An antibody Fv against a Rhizobium DUF982 protein

The binder covered a mostly helical surface of a DUF982 domain-containing protein from Rhizobium. There, exposed leucine, isoleucine and phenylalanine side chains lay among acidic residues, beside a loop bearing a tyrosine. All structures and binding outcomes here were computed, and none was measured in an experiment.

Target sequence: MFQTAWRKPVVVRLPKNIRIIRTAAEATDCLTVDWPIRHGNAYEAALRACIDCFEGYTTANETRIAFVAACREANALISA

Starting Fv: VH: EVQLVQSGAEVKKPGSSVKVSCKASGGTLFFHTWSWVRQAPGQGLEWMGGIQHIFGKTNYAQKFQGRVTITADESTSTAYMELSSLRSEDTAVYYCARKSVGREAIISWGQGTLVTVSS VL: NFMLTQPHSVSESPGKTVTISCTRSSGKDEIRSVYWYQQRPGSAPTTVIYRKGLLASGVPDRFSGSIDSSSNSASLTISGLKTEDEADYYCQSASRASTTGVFGGGTKLTVL

Co-folded model of the target and the binder:
Amino acid sequence: MFQTAWRKPVVVRLPKNIRIIRTAAEATDCLTVDWPIRHGNAYEAALRACIDCFEGYTTANETRIAFVAACREANALISA
Amino acid sequence: EVQLVQSGAEVKKPGSSVKVSCKASGGTLFFHTWSWVRQAPGQGLEWMGGIQHIFGKTNYAQKFQGRVTITADESTSTAYMELSSLRSEDTAVYYCARKSVGREAIISWGQGTLVTVSS
Amino acid sequence: NFMLTQPHSVSESPGKTVTISCTRSSGKDEIRSVYWYQQRPGSAPTTVIYRKGLLASGVPDRFSGSIDSSSNSASLTISGLKTEDEADYYCQSASRASTTGVFGGGTKLTVL
């Protein structure tokens, strides 16, 4: 689940580059390393979903949905 | 590799408090959960409580609520555990552990701090 | 809340294989993530397995971990058993959001 490729990648505009995110593991890295706005309800929910996915409590798709919401909150979503 | 170094052993009188520190060095992992675990002589590991770095959220085992305070100072990569109203049965080795999650997970343990509660 | 049950002790001869079980009591969530710690006498615990069987750095690959959802249990398996494997072994499972952990009672492994 944490390393499972999503059916459809998420393309994200970050301050320094564009990233193509394919897994919960990559989403976790994105949210923790170079995220443009490290607060907000969708940001926190995405972090929780990533942690719970790592521990096996959420699916890859549930995590993707939460990550897309964080991208929208940060105005960083290019493609979902 | 993350290394956790704890403060030194302490001898305390009943009714007093102890504060144990745990400093992380090395590593660049991004999401941290600190845990405090103790082990009385001849006994198993007992979880006392923990703190999540990003959310500043603490949880304590019910047995220790009201007596334990766990904090973290992320600018110095240091966690603290303070246990008050000490009793002889609080004599134990106190361990910190830190789970760090990014692309991978690392769980590191401190070397332990012996706290002896005696008259 | 839930409990994790481990056998109090297990023993086996050098070169053989031992399995240590860790069974979660009933509850809403199934066992999904189990961490295994080794503690030698007089030493701090060290992590040998985290979550679904990932080996910690420096742990020999004769150590393995597995989860059996149907029995709501996890297992630590040590093949090619060596005398230095003699230690106490603890399982731990995380709850949602990873701020709490439940420990098993520990298993003393004796290598005869």
């Amino acid at each position: 689940m944490f390393q499972t490729a999503w059916r459809k990648p998420v393309v994200v505009r970050l301050p320094k580059n564009i990233r193509i995110i394919r897994t919960a593991a990559e989403a976790t890295d994105c949210l923790t390393v170079d995220w443009p706005i490290r607060h907000g309800n969708a940001y926190e929910a995405a972090l929780r979903a990533c942690i719970d996915c790592f521990e096996g409590y959420t699916t890859a798709n549930e995590t993707r949905i939460a990550f897309v919401a964080a991208c929208r909150e940060a105005n960083a979503l290019i493609s979902a | 590799e993350v290394q956790l170094v704890q403060s030194g052993a302490e001898v305390k009188k009943p009714g007093s408090s102890v504060k144990v520190s745990c400093k992380a060095s090395g590593g660049t992992l991004f999401f941290h959960t600190w845990s405090w675990v103790r082990q009385a002589p001849g006994q198993g590991l007992e979880w006392m409580g923990g703190i999540q770095h990003i959310f500043g959220k603490t949880n304590y085992a019910q047995k220790f609520q009201g007596r334990v305070t766990i904090t973290a100072d992320e600018s110095t990569s240091t966690a603290y555990m303070e246990l008050s109203s000490l009793r002889s049965e609080d004599t134990a080795v106190y361990y910190c552990a830190r789970k760090s999650v990014g692309r991978e997970a690392i769980i590191s343990w401190g070397q332990g701090t012996l706290v002896t509660v005696s008259s | 809340n839930f409990m994790l049950t481990q056998p109090h002790s297990v023993s086996e001869s050098p070169g053989k294989t031992v399995t240590i079980s860790c069974t979660r009591s009933s509850g809403k969530d199934e066992i999904r993530s189990v961490y295994w710690y080794q503690q030698r006498p007089g030493s701090a615990p060290t992590t040998v397995i985290y979550r679904k069987g990932l080996l910690a750095s420096g742990v020999p690959d004769r150590f393995s971990g597995s989860i059996d959802s149907s029995s709501n249990s996890a297992s630590l398996t040590i093949s090619g058993l060596k005398t230095e494997d003699e230690a106490d072994y603890y399982c731990q499972s995380a709850s949602r959001a990873s701020t709490t952990g439940v420990f098993g009672g520990g298993t003393k492994l004796t290598v005869l």

HC and LC mark the binder's heavy and light chains, each numbered sequentially; residues without either label belong to the target. At the start, HC Lys99, LC Ser33 and LC Tyr35 surrounded Glu55, LC Arg96 paired with Asp52, and nonpolar HC side chains covered Leu47, Ile51 and Phe54. Each mutant was compared with the template, the best design up to that point.

The first mutant changed HC valine 101 to glycine and LC serine 95 to asparagine. Computed binding went down. The valine had rested against Phe54, while the serine only grazed Tyr57. Losing nonpolar cover was a plausible cause, but the mutant could not be placed reliably on the target.

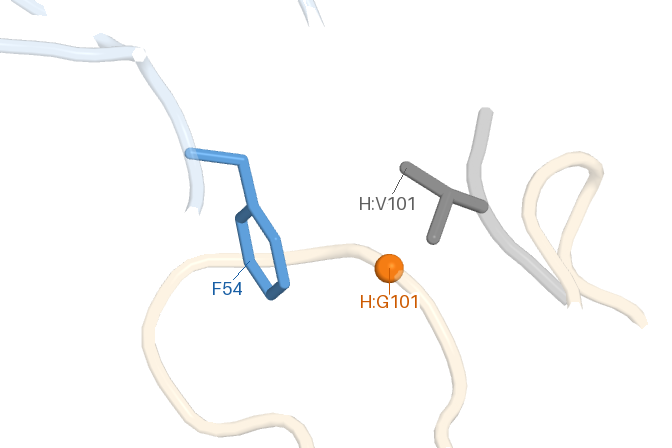
HC valine 101 to glycine beside Phe54, with the old side chain gray, the new residue orange and the target's residues blue. Each close-up shows one of several predicted models, with close polar atoms joined by dashes; the discussion ignores those that don't recur across predictions.

Mutating HC lysine 99 to isoleucine and LC alanine 94 to methionine left predicted binding about the same, and the template was kept. The lysine's salt bridge to Glu55 disappeared, while the methionine preserved the alanine's packing against Glu55 and backbone hydrogen bond to Tyr57. That salt bridge therefore seemed dispensable, at least in this pairing.

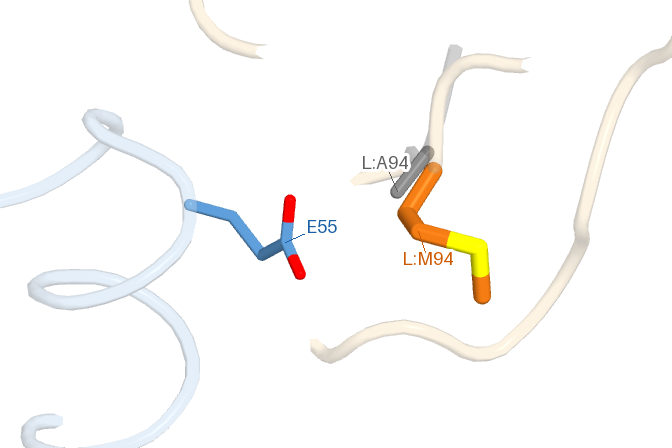
LC alanine 94 to methionine, with the target's Glu55.

With HC phenylalanine 30 to leucine and HC lysine 99 to glycine, predicted binding was far weaker. The old residues had contacted Thr32 and Glu55, respectively, and the mutant had no dependable modelled position. Since isoleucine had been tolerated at HC 99, glycine may have made the loop too flexible, though neither mutation was tested alone.

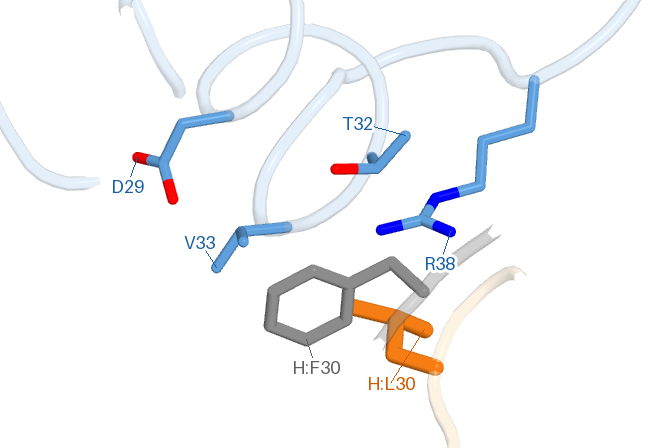
HC phenylalanine 30 to leucine near Asp29, Thr32, Val33 and Arg38, with the mutant laid onto the template's pose.

Next came HC phenylalanine 31 to isoleucine and LC arginine 96 to glycine, which finished about level in the prediction and were not kept. The glycine gave up the arginine's salt bridge to Asp52 and its hold on Tyr57. The branched isoleucine reached Thr32 and Leu47 as well as the phenylalanine's partner, Ile51, so a gain may have offset a loss.

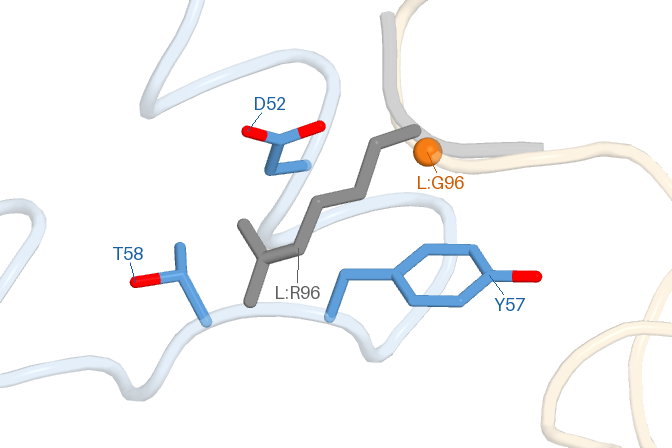
LC arginine 96 to glycine, with Asp52, Tyr57 and Thr58.

Changing HC alanine 105 to phenylalanine and LC serine 95 to glutamate was predicted to strengthen binding, and this mutant became the template. The alanine had touched only Phe54, whereas the ring spanned Phe2, Ile51 and Phe54. The glutamate, like the serine, merely brushed Tyr57. Burial of more hydrophobic surface was the likelier explanation, although the mutations were not separated.

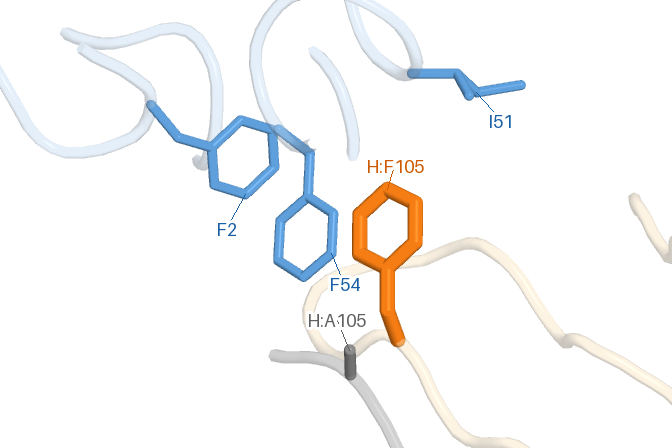
HC alanine 105 to phenylalanine, with Phe2, Ile51 and Phe54.

The mutant carrying HC phenylalanine 105 to lysine and LC arginine 96 to glycine came out behind in the prediction. The lysine retained Phe54 but let go of Phe2 and Ile51, and the glycine again removed the Asp52 salt bridge. Placing a charge beside a nonpolar patch and removing one from an acidic partner could both have contributed.

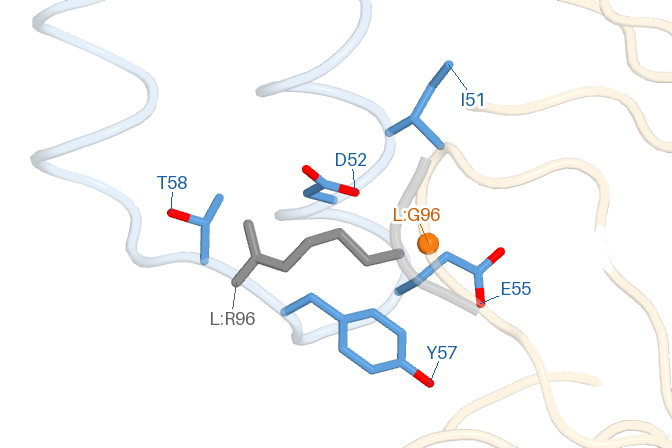
LC arginine 96 to glycine, with Ile51, Asp52, Glu55, Tyr57 and Thr58.

After LC serine 33 to asparagine and LC arginine 96 to isoleucine, computed binding fell. The asparagine did not reproduce the serine's hydrogen bond to Glu55, and the isoleucine held neither Asp52 nor Tyr57. LC Ala97 also lost its backbone hydrogen bond to Asp52, suggesting that the polar network around these acidic residues had loosened.

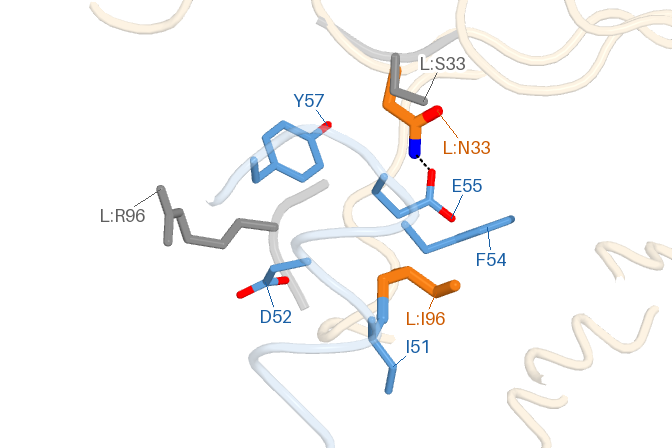
LC arginine 96 to isoleucine and serine 33 to asparagine near Asp52, Glu55 and Tyr57, with the template laid onto the new pose.

HC phenylalanine 30 to glycine with HC phenylalanine 105 to proline made little difference to computed binding, so the template stood. In the template, HC Phe30 lay against Arg38 and HC Phe105 against Phe2, Ile51 and Phe54, and neither replacement kept those contacts. New packing elsewhere, including HC Ile54 on Leu47 and HC Val101 on Phe54, may have compensated.

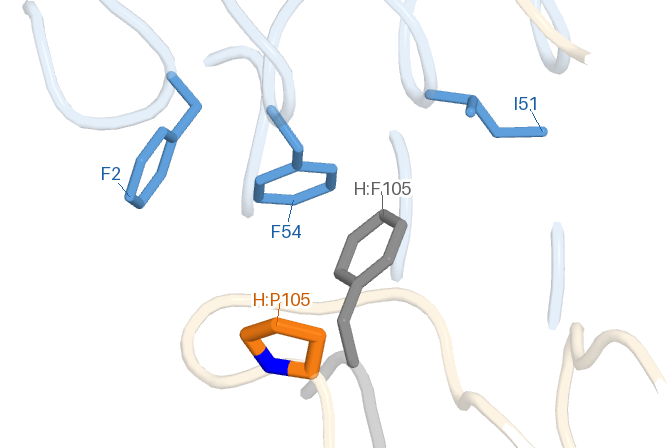
HC phenylalanine 105 to proline, with Phe2, Ile51 and Phe54.

When HC leucine 29 to serine was combined with HC valine 101 to tyrosine, computed binding went up, and both mutations entered the template. The tyrosine kept the valine's contact with Ile51 and added a backbone hydrogen bond to Thr32. The serine only skimmed Thr32 and Val33, where the leucine had made no lasting contact, but neighboring HC Phe30 gained packing on Leu31 and Thr32 and a backbone hydrogen bond to the latter. The loops seemed to have settled better around Thr32, even though HC Phe105 slipped off Phe2 and Ile51.

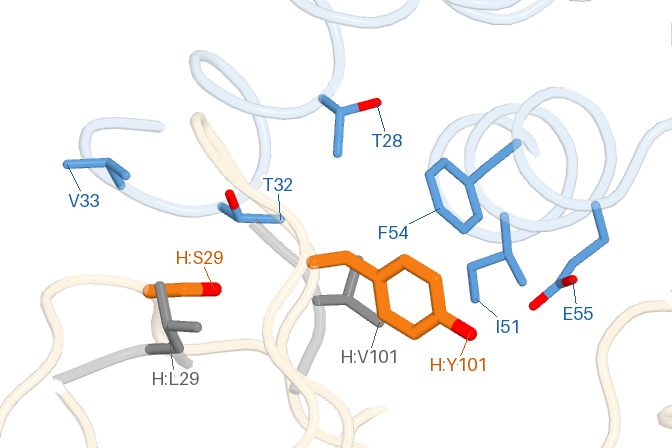
HC valine 101 to tyrosine and leucine 29 to serine, with Thr28, Thr32, Val33, Ile51, Phe54 and Glu55.

The following mutant had HC lysine 57 to threonine and LC arginine 32 to histidine. Predicted binding was essentially unchanged, and neither was carried forward. HC 57 had no stable contact in either form. The histidine lay against Tyr57 as the arginine had, perhaps because both offer a flat group to an aromatic ring.

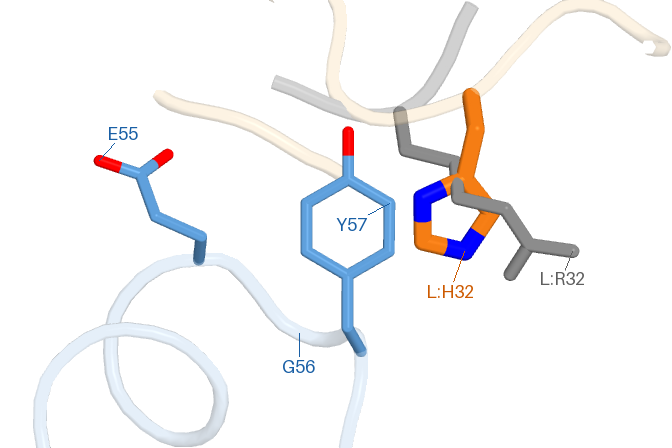
LC arginine 32 to histidine, with Glu55, Gly56 and Tyr57.

HC threonine 28 to phenylalanine and LC alanine 97 to isoleucine were together predicted to weaken binding. The threonine had been marginal to the interface, and the ring found no partner. The alanine had packed against Arg48 and hydrogen-bonded through its backbone to Asp52, while the isoleucine barely reached Arg48, possibly because its bulk displaced the loop. HC Tyr101 also lost its bond to Thr32.

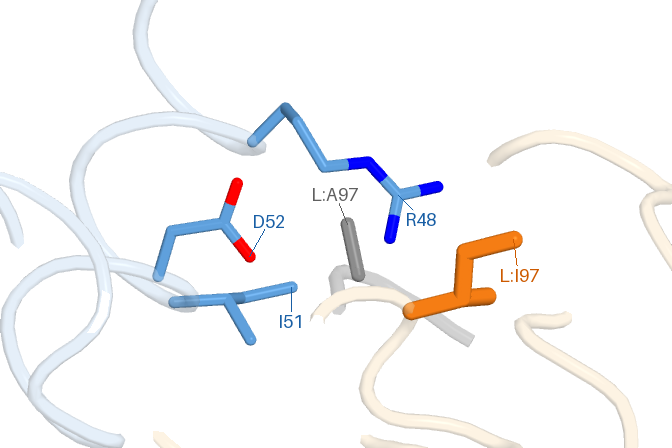
LC alanine 97 to isoleucine, with Arg48, Ile51 and Asp52.

For HC arginine 103 to isoleucine with LC arginine 96 to proline, predicted binding was weaker. The arginines had formed salt bridges to Asp29 and Asp52, respectively; their replacements only packed against Glu26 and Tyr57. HC Phe30 also came away from Leu31 and Thr32. These losses apparently outweighed any relief from removing the positive charge of HC Arg103 near the target's Arg19.

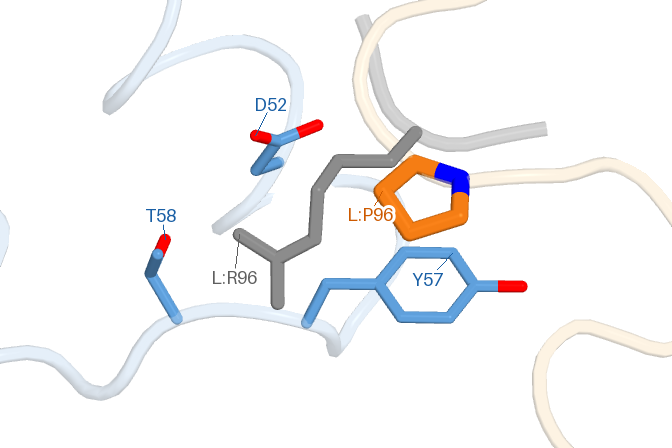
LC arginine 96 to proline, with Asp52, Tyr57 and Thr58.

HC phenylalanine 30 to glycine and HC phenylalanine 105 to proline then recurred on the newer template, and this time came out behind in the prediction. The proline kept contact with Phe54, but the glycine gave up a now broader footprint over Leu31, Thr32, Val33 and Arg38. The backbone bonds of HC Tyr101 and HC Arg103 and the salt bridge of LC Arg96 went too. The same mutations probably cost more because this template had more to lose.

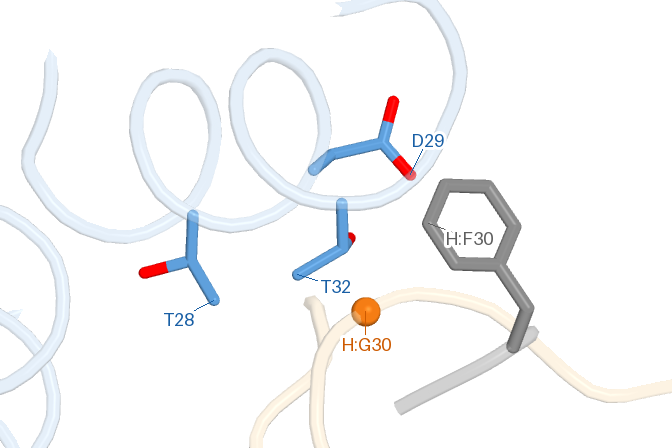
HC phenylalanine 30 to glycine near Thr28, Asp29 and Thr32, with the template laid onto the new pose.

Pairing HC phenylalanine 30 to glycine with HC phenylalanine 31 to isoleucine made predicted binding far stronger, and this mutant became the template. The glycine again surrendered the ring's contacts. The isoleucine held Leu47 and Ile51 and traded Thr32 for Thr28, while HC Tyr101 gained packing on Glu55, HC Phe105 on Phe2 and LC Ser33 on Tyr57. Neither mutation had brought a gain with other partners, so shrinking both adjacent side chains may have let the Fv seat differently. The contacts alone did not explain the size of the gain.

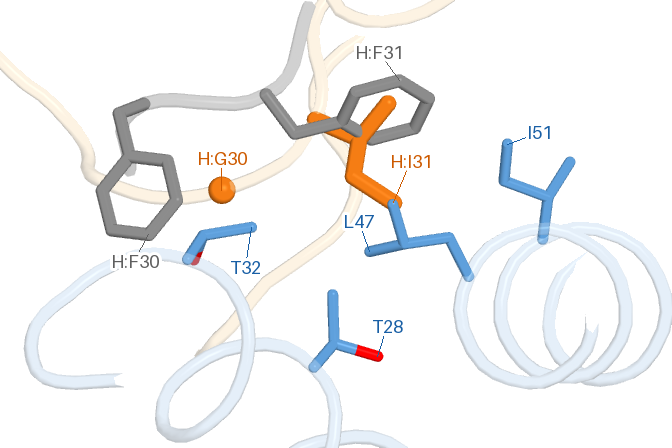
HC phenylalanine 30 to glycine and phenylalanine 31 to isoleucine near Thr28, Thr32, Leu47 and Ile51, with the template laid onto the new pose.

With HC tyrosine 101 to methionine and LC arginine 32 to tryptophan, computed binding dropped sharply. The methionine covered Phe2, Ile51 and Phe54 but lost the tyrosine's packing and hydrogen bond with Glu55. The bulky tryptophan scarcely met Tyr57, against which the arginine had rested. Nonpolar contact apparently could not replace these interactions, though either mutation might have dominated.

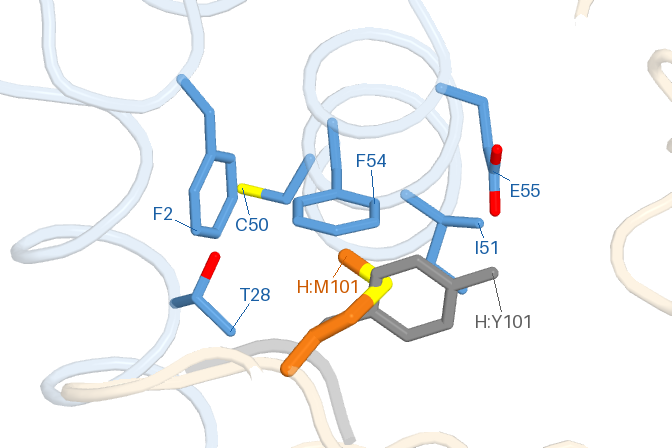
HC tyrosine 101 to methionine, with Phe2, Thr28, Cys50, Ile51, Phe54 and Glu55.

The best design overall thus carried HC leucine 29 to serine, phenylalanine 30 to glycine, phenylalanine 31 to isoleucine, valine 101 to tyrosine and alanine 105 to phenylalanine, plus LC serine 95 to glutamate. It came out far ahead of the start in the prediction, with a confidently modelled interface.

Final Fv: VH: EVQLVQSGAEVKKPGSSVKVSCKASGGTSGIHTWSWVRQAPGQGLEWMGGIQHIFGKTNYAQKFQGRVTITADESTSTAYMELSSLRSEDTAVYYCARKSYGREFIISWGQGTLVTVSS VL: NFMLTQPHSVSESPGKTVTISCTRSSGKDEIRSVYWYQQRPGSAPTTVIYRKGLLASGVPDRFSGSIDSSSNSASLTISGLKTEDEADYYCQSAERASTTGVFGGGTKLTVL

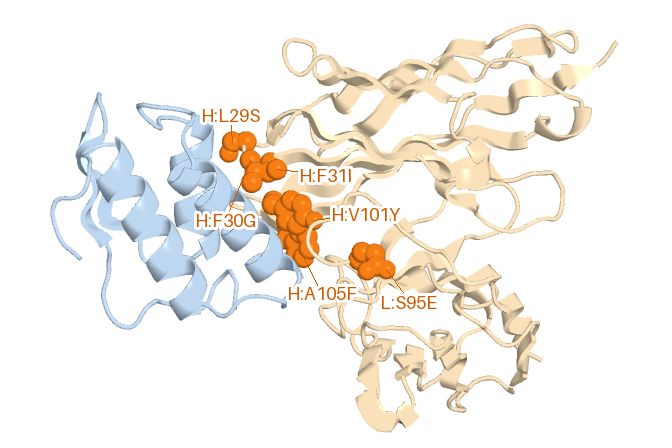
The final complex, with the target pale blue, the binder pale orange and side chains that differ from the start as orange spheres.

On this target, the predictions favored hydrophobic cover for the nonpolar patch, with polar partners for the acidic residues around it. HC Ile31, HC Ile54 and HC Phe55 covered the area of Leu47 and Ile51, and aromatic rings at HC 101 and HC 105 extended the cover over Phe54 and Phe2. Tyrosine suited HC 101, probably because it could both pack and join LC Ser33, LC Tyr35 and HC Lys99 around Glu55. Arginines at HC 103 and LC 96 matched Asp29 and Asp52, and either arginine or histidine at LC 32 lay against Tyr57. Small residues were favored at HC 29 and LC 97, and at HC 30 when isoleucine followed it.

The changes to avoid, each judged alongside a second mutation, were glycine at HC 99 or HC 101, methionine at HC 101, lysine at HC 105, larger side chains at LC 32, LC 33 or LC 97, and removal of the salt-bridging arginines without a compensating gain elsewhere.